A phenylalanine on one of the target's helices was the landmark of this site, lying within reach of both antibody chains. The target was an ABC transporter domain-containing protein, possibly a single domain of it, and the binder was an antibody Fv.

Target: MSNLIEVDNVHYSINENNLIRGVSFGLKENEICHIQGVNGSGKTSLLKIILGIVEPTKGEVHRKDNLKIQFNGHKLPFKGFLTLLQNLKLVLSEDELIDAQKVLEELDLHEKLNLRFSNLSFGQQKKSFFASKLVIKNTQVFVLDEPFVGLDDSTTKFFQEKLQERANDGAAIIITSHIPISMPAKTINI

Starting Fv: VH: DVQLVESGGGLVQPGGSRKLSCAASGFTFHAYDMHWVRQAPEKGLEWVAYIDDFGIIIYYADTVKGRFTISRDNPKNTLFLQMTSLRSEDTAMYYCARAQYGDFYQQWYMDVWGAGTTVTVSS VL: DIQLTQSPASLAVSLGQRVTISCRASESLTSDGYSFLQWYQQKPGQPPKLLIYAASNLHSGVPARFSGSGSGTDFSLNIHPVEEDDIAMYFCQQSYDGLSTFGGGTKLEIK

The two are predicted to dock like this:
């Protein structure tokens, strides 16, 4: 199988500080890639380079044309004045909405569907947004920046299991983390 | 020597267009969320627009939605505000501001501001 | 939209006195023990300057005579002792909703 994304000898420097030093890897369907490093090691900068938002100092990134990418960062783009259900309806098809509601039931969030998103706790906001990304059926690549920060162990395990299911169904996954993850993954240390 | 410098202001007729720039220096621009905030003469502060560090999450105040476009060029360390269909009530000093992102998710504040650039919309 | 109401709109005090400025939000700005409320100072002819973030955290370089308090919907900025350098407008700002808003401002003058 051809790579969906190829990272070739990527370097990145800020003020002569070499944060990224010759990182190379390919990402194929069904693969989980874990970018591991301490906070401040350049994990988010590497994701920006992979997404084409920032230019590398050296090297290149090649992406297949028209990849369907779902990004989950630290910010939650749902509208605070809409209910959780209203937000989900804006971004999901009917079948995906059914799947999202099942995931939310497993997270004990079903009774929160009619609350304004801004009235959910931060943890509830993060769980519900993550759930909305997981169910998007045509996703070829998930790009997840520190997706488990602020989640308890049971919730972290739950989402890791769901991500593994999506990988088994053909999706590719890039995860950044400052700590090890429990999913089988190709690890890139930076 | 963290600095933000706005430019592109001036006198413009109603219905006209103007593009503001904010040049950033002394810090890693692409690591920070950015805002535009304006202040009409002898009035309070009005938040205008937000763009995250990835350039993916964008919000606008209702008063400018559909008329203003925030954007950023991370390789050039520059923030932009494209303004169209300008009205007299858009007359203001326009500030760009850097958002600091705290340790806790959603904990942010505007820690560095530029000196501003004035847009005057009059016949 | 979360509306912020500042009081008073203006005040004049003598040097060395205590000033308390109130900011009241239409919805709670506190979640999981964190408050999403900032205070800014704007001296005449200058851009705004951050004083306090997260309701009570003093920003680097801000004198200790400034302090912030409050939670939920009610927040305060305290200045004690007031100095001549404190003549300014003061604004609260919420960062809780994705749409940020400012209070109407409070003008501080010295008698």
């Amino acid at each position: 199988m051809s790579n969906l994304i190829e990272v070739d000898n990527v370097h990145y420097s800020i003020n002569e500080n070499n944060l990224i030093r010759g990182v190379s890897f390919g990402l194929k369907e069904n693969e989980i890639c874990h970018i591991q490093g301490v906070n401040g090691s350049g994990k988010t900068s590497l994701l920006k380079i992979i997404l084409g938002i920032v230019e590398p100092t050296k090297g290149e990134v090649h992406r297949k044309d028209n990849l369907k990418i779902q990004f989950n960062g630290h910010k939650l783009p749902f509208k605070g004045f809409l209910t959780l259900l209203q937000n989900l309806k804006l971004v999901l098809s009917e079948d995906e909405l059914i799947d999202a509601q099942k995931v939310l039931e497993e997270l004990d969030l079903h009774e929160k569907l009619n609350l304004r998103f801004s009235n959910l706790s931060f943890g509830q906001q993060k769980k519900s947004f993550f759930a909305s990304k997981l169910v998007i059926k045509n996703t070829q690549v998930f790009v997840l920046d520190e997706p488990f920060v602020g989640l308890d162990d049971s919730t972290t395990k739950f989402f890791q299991e769901k991500l593994q299911e999506r990988a088994n169904d053909g999706a590719a996954i890039i995860i950044t983390s400052h700590i090890p993850i429990s999913m089988p993954a190709k690890t890139i240390n930076i | 020597d963290v600095q933000l410098v706005e430019s592109g202001g001036g006198l413009v007729q109603p219905g006209g267009s103007r593009k503001l720039s904010c040049a950033a220096s002394g810090f890693t621009f692409h690591a920070y969320d950015m805002h535009w905030v304006r202040q009409a003469p002898e009035k309070g502060l009005e938040w205008v627009a937000y763009i995250d560090d990835f350039g993916i999450i964008i919000y606008y105040a209702d008063t400018v939605k559909g008329r203003f476009t925030i954007s950023r060029d991370n390789p050039k360390n520059t923030l932009f505000l494209q303004m169209t269909s300008l009205r007299s009530e858009d007359t203001a000093m326009y500030y760009c501001a850097r958002a600091q992102y705290g340790d806790f998710y959603q904990q942010w504040y505007m820690d560095v501001w530029g000196a501003g650039t004035t847009v005057t919309v009059s016949s | 939209d979360i509306q912020l109401t500042q009081s008073p709109a203006s005040l004049a005090v003598s040097l060395g006195q205590r000033v308390t400025i109130s900011c009241r939000a239409s919805e709670s700005l506190t979640s999981d023990g964190y408050s999403f409320l900032q205070w800014y100072q704007q001296k005449p002819g200058q851009p705004p300057k951050l004083l306090i973030y997260a309701a009570s955290n003093l920003h680097s370089g801000v004198p200790a005579r400034f302090s912030g308090s409050g939670s939920g919907t009610d927040f305060s900025l305290n200045i004690h002792p007031v100095e001549e350098d404190d003549i300014a407008m003061y604004f609260c700002q919420q960062s809780y909703d994705g749409l940020s808003t400012f209070g109407g401002g409070t003008k501080l003058e010295i008698k």

Every structure and effect here came from computational prediction, and none was measured. Each mutant was compared with the incumbent, the best design up to that point. Residues are numbered sequentially along each chain, not by an antibody scheme.

## Mutant 1

The mutations were S to K at light position 31 and Y to F at light position 96. S31 had grazed target L120, S121 and F122, while Y96 had touched target S118 and hydrogen-bonded to its backbone. The binder bearing both was predicted to engage the target far more tightly, and became the incumbent.

K31 hydrogen-bonded to the backbone of target S118 and L120 and lay against F122, while F96 touched S118 without the bond. Lysine's long, amine-tipped chain plausibly suited those backbone carbonyls, although neither mutation was tested alone.

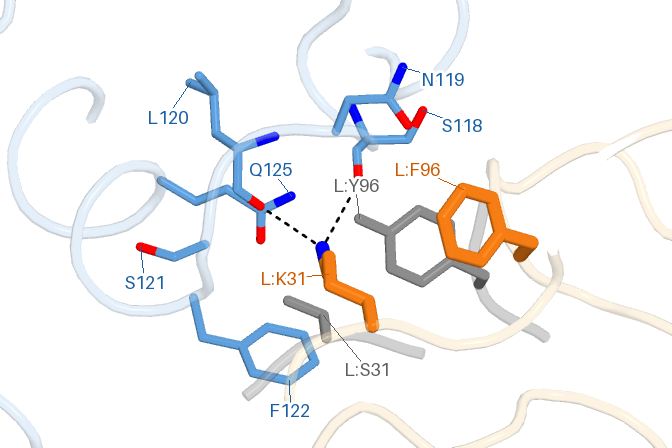
Light S to K at 31 and Y to F at 96 near target S118, L120 and F122, with old side chains gray, new ones orange and the target blue. Only one of the repeated predictions is pictured each time, with dashes for its possible hydrogen bonds; the text counts only contacts that most of the models share.

## Mutant 2

This mutant paired I to V at heavy position 57 with K to Y at light position 31. I57 had rested on target K75, L76 and P77, and K31 had made its backbone bonds. With these introduced, predicted affinity fell sharply.

V57 no longer reached L76, and Y31 only brushed target S118 and N119. Either loss could have contributed.

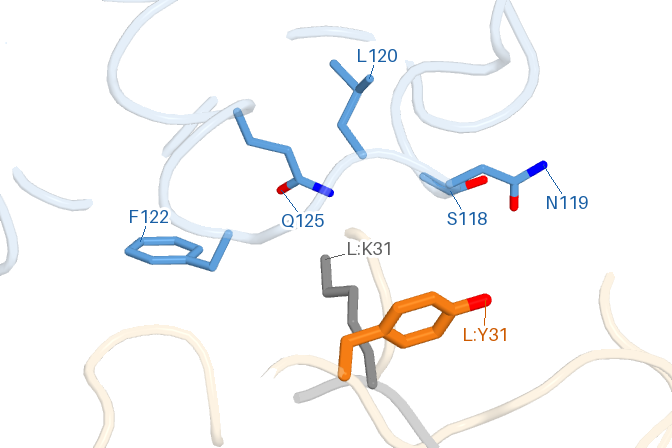
Light K to Y at 31 beside target S118, N119 and L120.

## Mutant 3

The mutation was D to N at light position 32, where aspartate had touched target S121 and F122 and hydrogen-bonded to the F122 backbone. The computed outcome was a loss of binding.

N32 lost the bond and hardly met either residue. Since the two side chains are similar in size, the charged carboxylate was probably the better partner for the backbone NH.

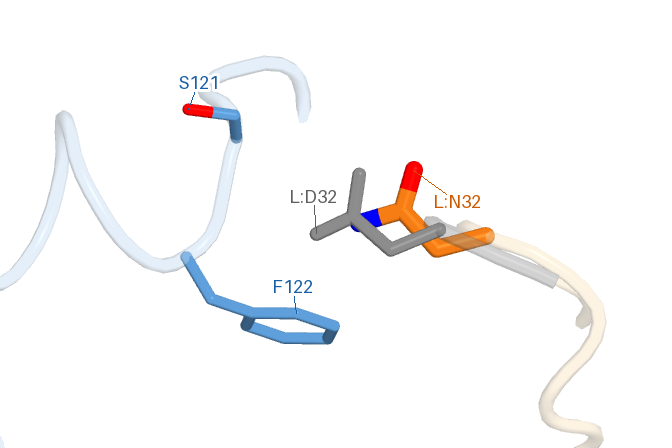
Light D to N at 32 beside target S121 and F122.

## Mutant 4

Here K went to W at light position 31 and F to T at light position 96. K31 had bonded to target S118 and L120, and F96 had leaned on S118. This binder underperformed the incumbent in modelled binding.

W31 touched S118 without hydrogen bonds, T96 made no lasting contact, and light D32 lost its bond to target F122. The loss of backbone bonds was a likely cause.

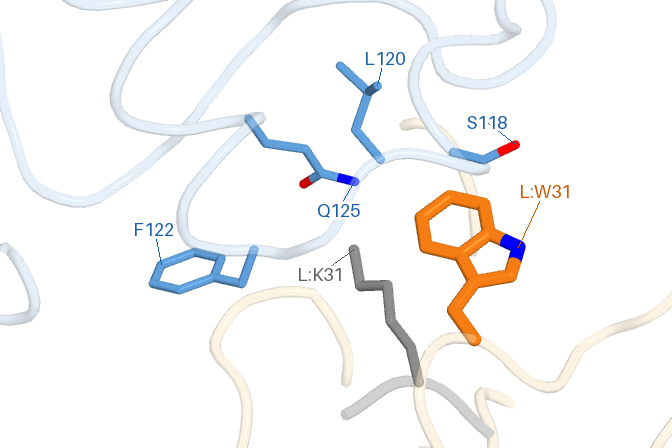
Light K to W at 31 near target S118, L120 and F122.

## Mutant 5

The mutation was D to E at heavy position 53, which had formed salt bridges with target K48 and K75. Predicted binding held steady, and the incumbent stayed.

E53 kept both bridges, the flexible lysines apparently accommodating a longer acid.

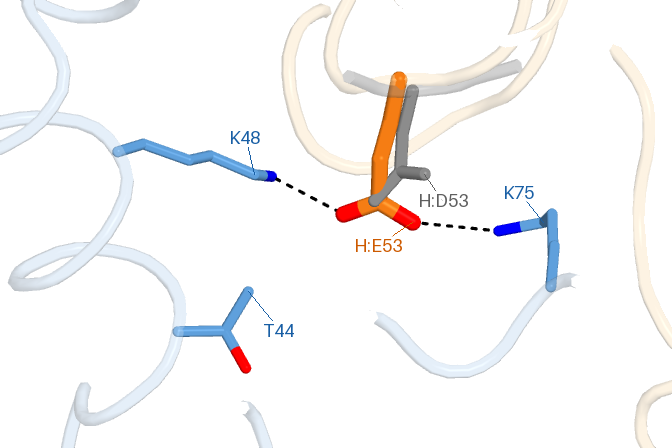
Heavy D to E at 53 with target K48 and K75.

## Mutant 6

This mutant combined D to N at heavy position 53 with D to Y at light position 97. D53 had bridged target K48 and K75, and D97 had touched target G80. The binder was predicted to engage the target far less tightly than the incumbent.

No reliable docked structure emerged, so there were no contacts to interpret. Removing the charge between the lysines may have hurt, as may the added bulk near G80.

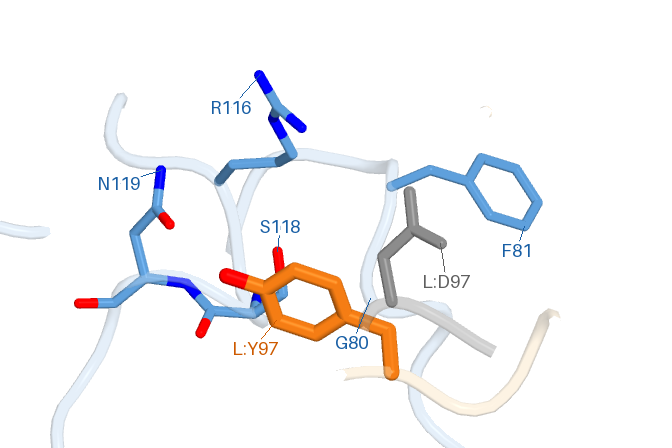
Light D to Y at 97, laid onto the earlier design's pose, near target G80 and F81.

## Mutant 7

The heavy mutations were I to Y at position 57 and Y to F at position 101. I57 had contacted target K75, L76 and P77, and Y101 had contacted K75. Computed affinity was about unchanged, and the pair was not kept.

Y57 still met K75 and P77, and F101 still met K75. Both positions seemed tolerant, unless opposing effects cancelled.

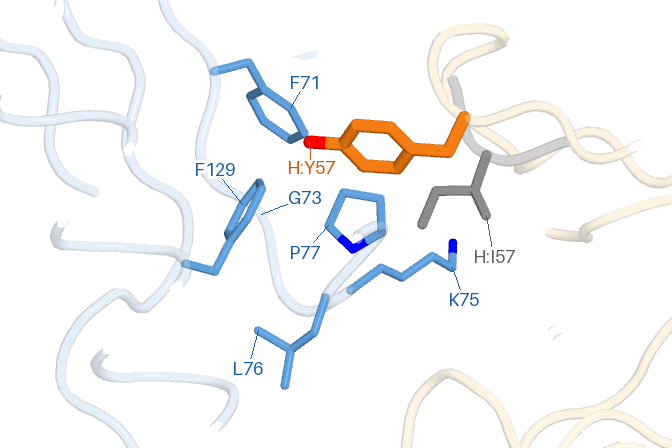
Heavy I to Y at 57 near target K75, L76 and P77.

## Mutant 8

The mutations were A to D at heavy position 31, I to F at heavy position 56 and S to N at light position 35. A31 had skimmed target K48, I56 had touched target F71, and S35 had no stable contact. The predicted outcome was a gain in binding, making this the incumbent.

F56 spread across target L51, I53 and F71, while D31 only grazed target S45 and K48 and N35 stayed clear. Fuller coverage of that hydrophobic patch was a plausible reason, though this mutant alone could not establish it.

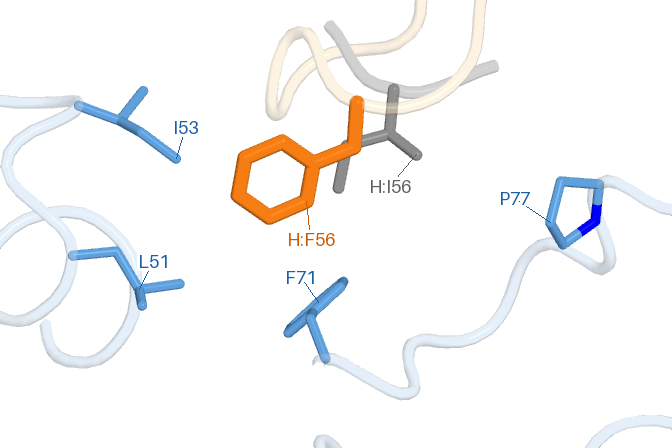
Heavy I to F at 56 by target L51, I53 and F71.

## Mutant 9

F went to L at both heavy position 54 and light position 36. F54 had nestled among target T44, K48, L51, I53 and F71, and F36 had met target F122. This binder fell far short of the incumbent in predicted binding.

L54 lost T44 and L51, L36 lost its hold on the target, and heavy F56 also slipped off L51. Leucine was probably too small at one position or both.

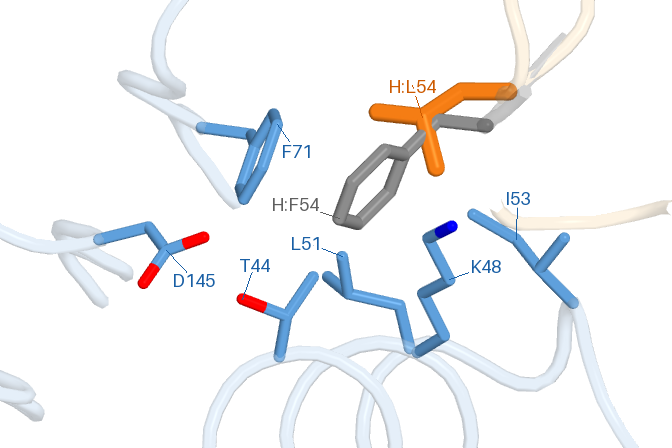
Heavy F to L at 54 among target T44, K48, L51, I53 and F71.

## Mutant 10

The mutation was F to I at heavy position 56, where the ring had covered target L51, I53 and F71. With this reversion, modelled binding weakened.

I56 reached only F71. This isolated a benefit of F56, most likely from burying more hydrophobic surface.

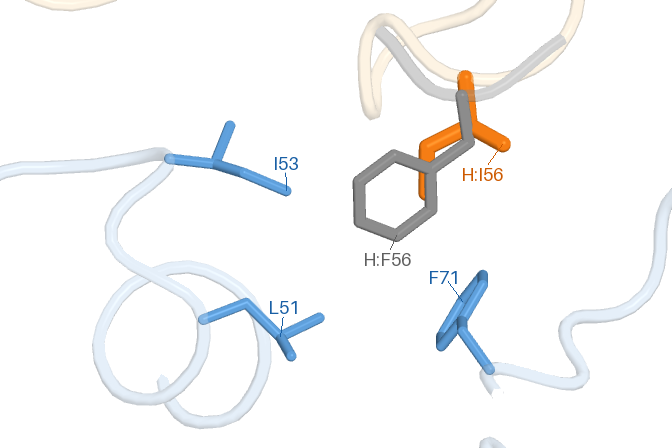
Heavy F to I at 56 by target L51, I53 and F71.

## Mutant 11

This mutant carried only K to Y at light position 31. The lysine had bonded to the backbone of target S118 and L120 and touched S121 and F122. The binder was predicted to engage the target less tightly than the incumbent.

Y31 touched all four and bonded to the L120 and S121 backbone, so the amount of contact did not explain the drop. Lysine's charge or its bond to S118 may have mattered.

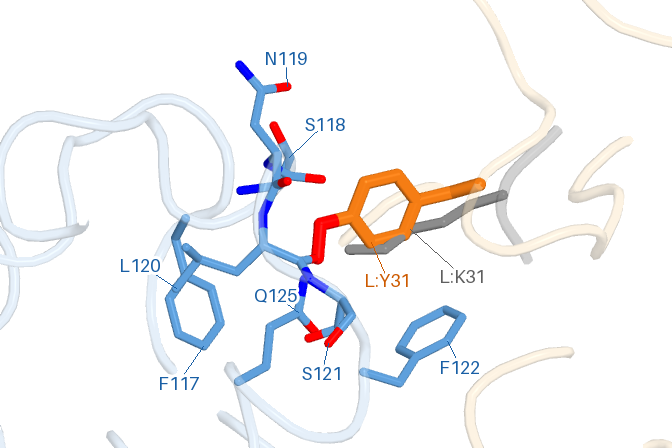
Light K to Y at 31 along target S118 to F122.

## Mutant 12

K to Y at light position 31 was joined by D to P at light position 97. K31 had bonded to target S118 and L120, and D97 had rested on target G80. With both introduced, predicted affinity fell.

Y31 bonded to the backbone of target L120 and F122, again not S118, and P97 scarcely reached G80. Tyrosine alone had already lost ground, so proline's effect was unclear.

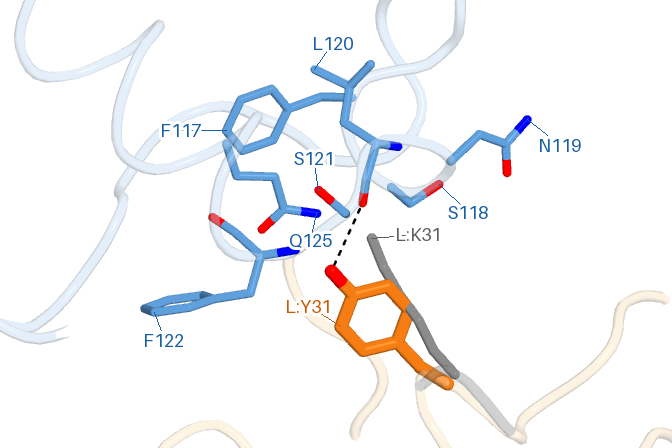
Light K to Y at 31 near target S118, L120, S121 and F122.

## Mutant 13

The mutation was D to E at light position 32, which had touched target F122 and bonded to its backbone. The computed outcome was a gain in binding, and this mutant became the incumbent.

E32 kept those contacts and added target S121. The extra methylene probably improved the fit while preserving the carboxylate.

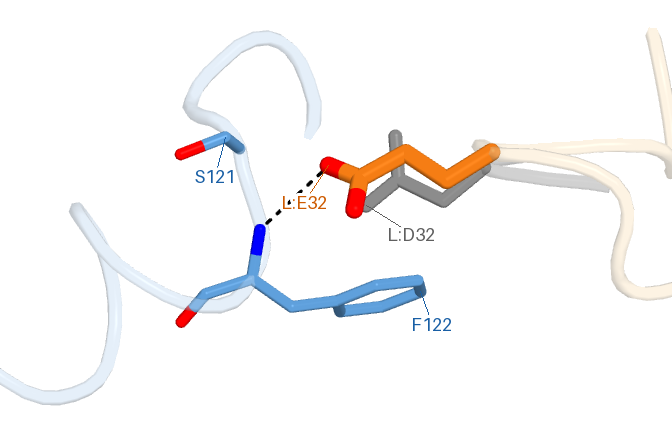
Light D to E at 32 beside target S121 and F122.

## Mutant 14

The mutations were Y to G at heavy position 105, E to M at light position 32 and F to V at light position 96. Y105 had lain on target H74, E32 had bonded to target F122, and F96 had brushed target S118. This binder greatly underperformed the incumbent in predicted binding.

G105 lost H74, M32 kept only target S121, and V96 had no stable contact. Light K31 also traded its backbone bonds for a bond to target N119. Disruption of that network probably contributed, but no single mutation could be blamed.

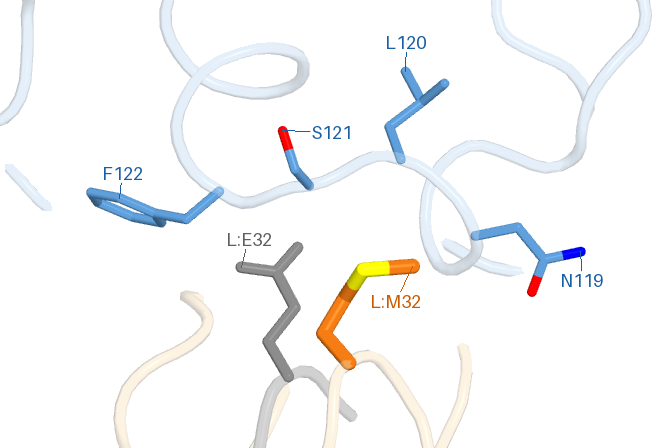
Light E to M at 32 near target S121 and F122.

## Final design and target preferences

Mutant 13 was the best design, predicted to bind far better than the start and with a confidently modelled interface. It carried heavy D31 and F56 and light K31, E32, N35 and F96.

Final Fv: VH: DVQLVESGGGLVQPGGSRKLSCAASGFTFHDYDMHWVRQAPEKGLEWVAYIDDFGFIIYYADTVKGRFTISRDNPKNTLFLQMTSLRSEDTAMYYCARAQYGDFYQQWYMDVWGAGTTVTVSS VL: DIQLTQSPASLAVSLGQRVTISCRASESLTKEGYNFLQWYQQKPGQPPKLLIYAASNLHSGVPARFSGSGSGTDFSLNIHPVEEDDIAMYFCQQSFDGLSTFGGGTKLEIK

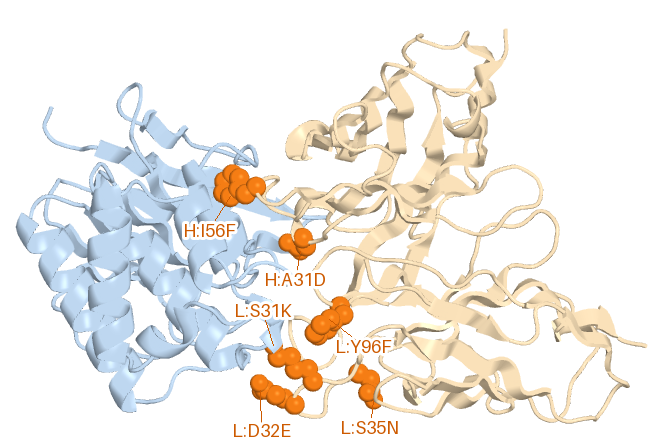
The final complex, with the target pale blue, the binder pale orange and side chains differing from the start as orange spheres.

The predictions favored aromatic coverage of target L51, I53 and F71 by heavy F54 and F56, with direct evidence for F56. Target K48 and K75 suited acids: D or E served at heavy 53, and in the final model heavy D31 paired with K48 and heavy D33 with K75. Along target S118 to F122, the preference was for backbone hydrogen bonds from lysine at light 31 and an acid, ideally glutamate, at light 32, with light F36 against F122.

The models argued against aromatics at light 31 and neutral residues at light 32. Neutralizing heavy 53 or shrinking heavy F54, heavy Y105 or light F36 also looked risky, although those mutations were only tested in combinations.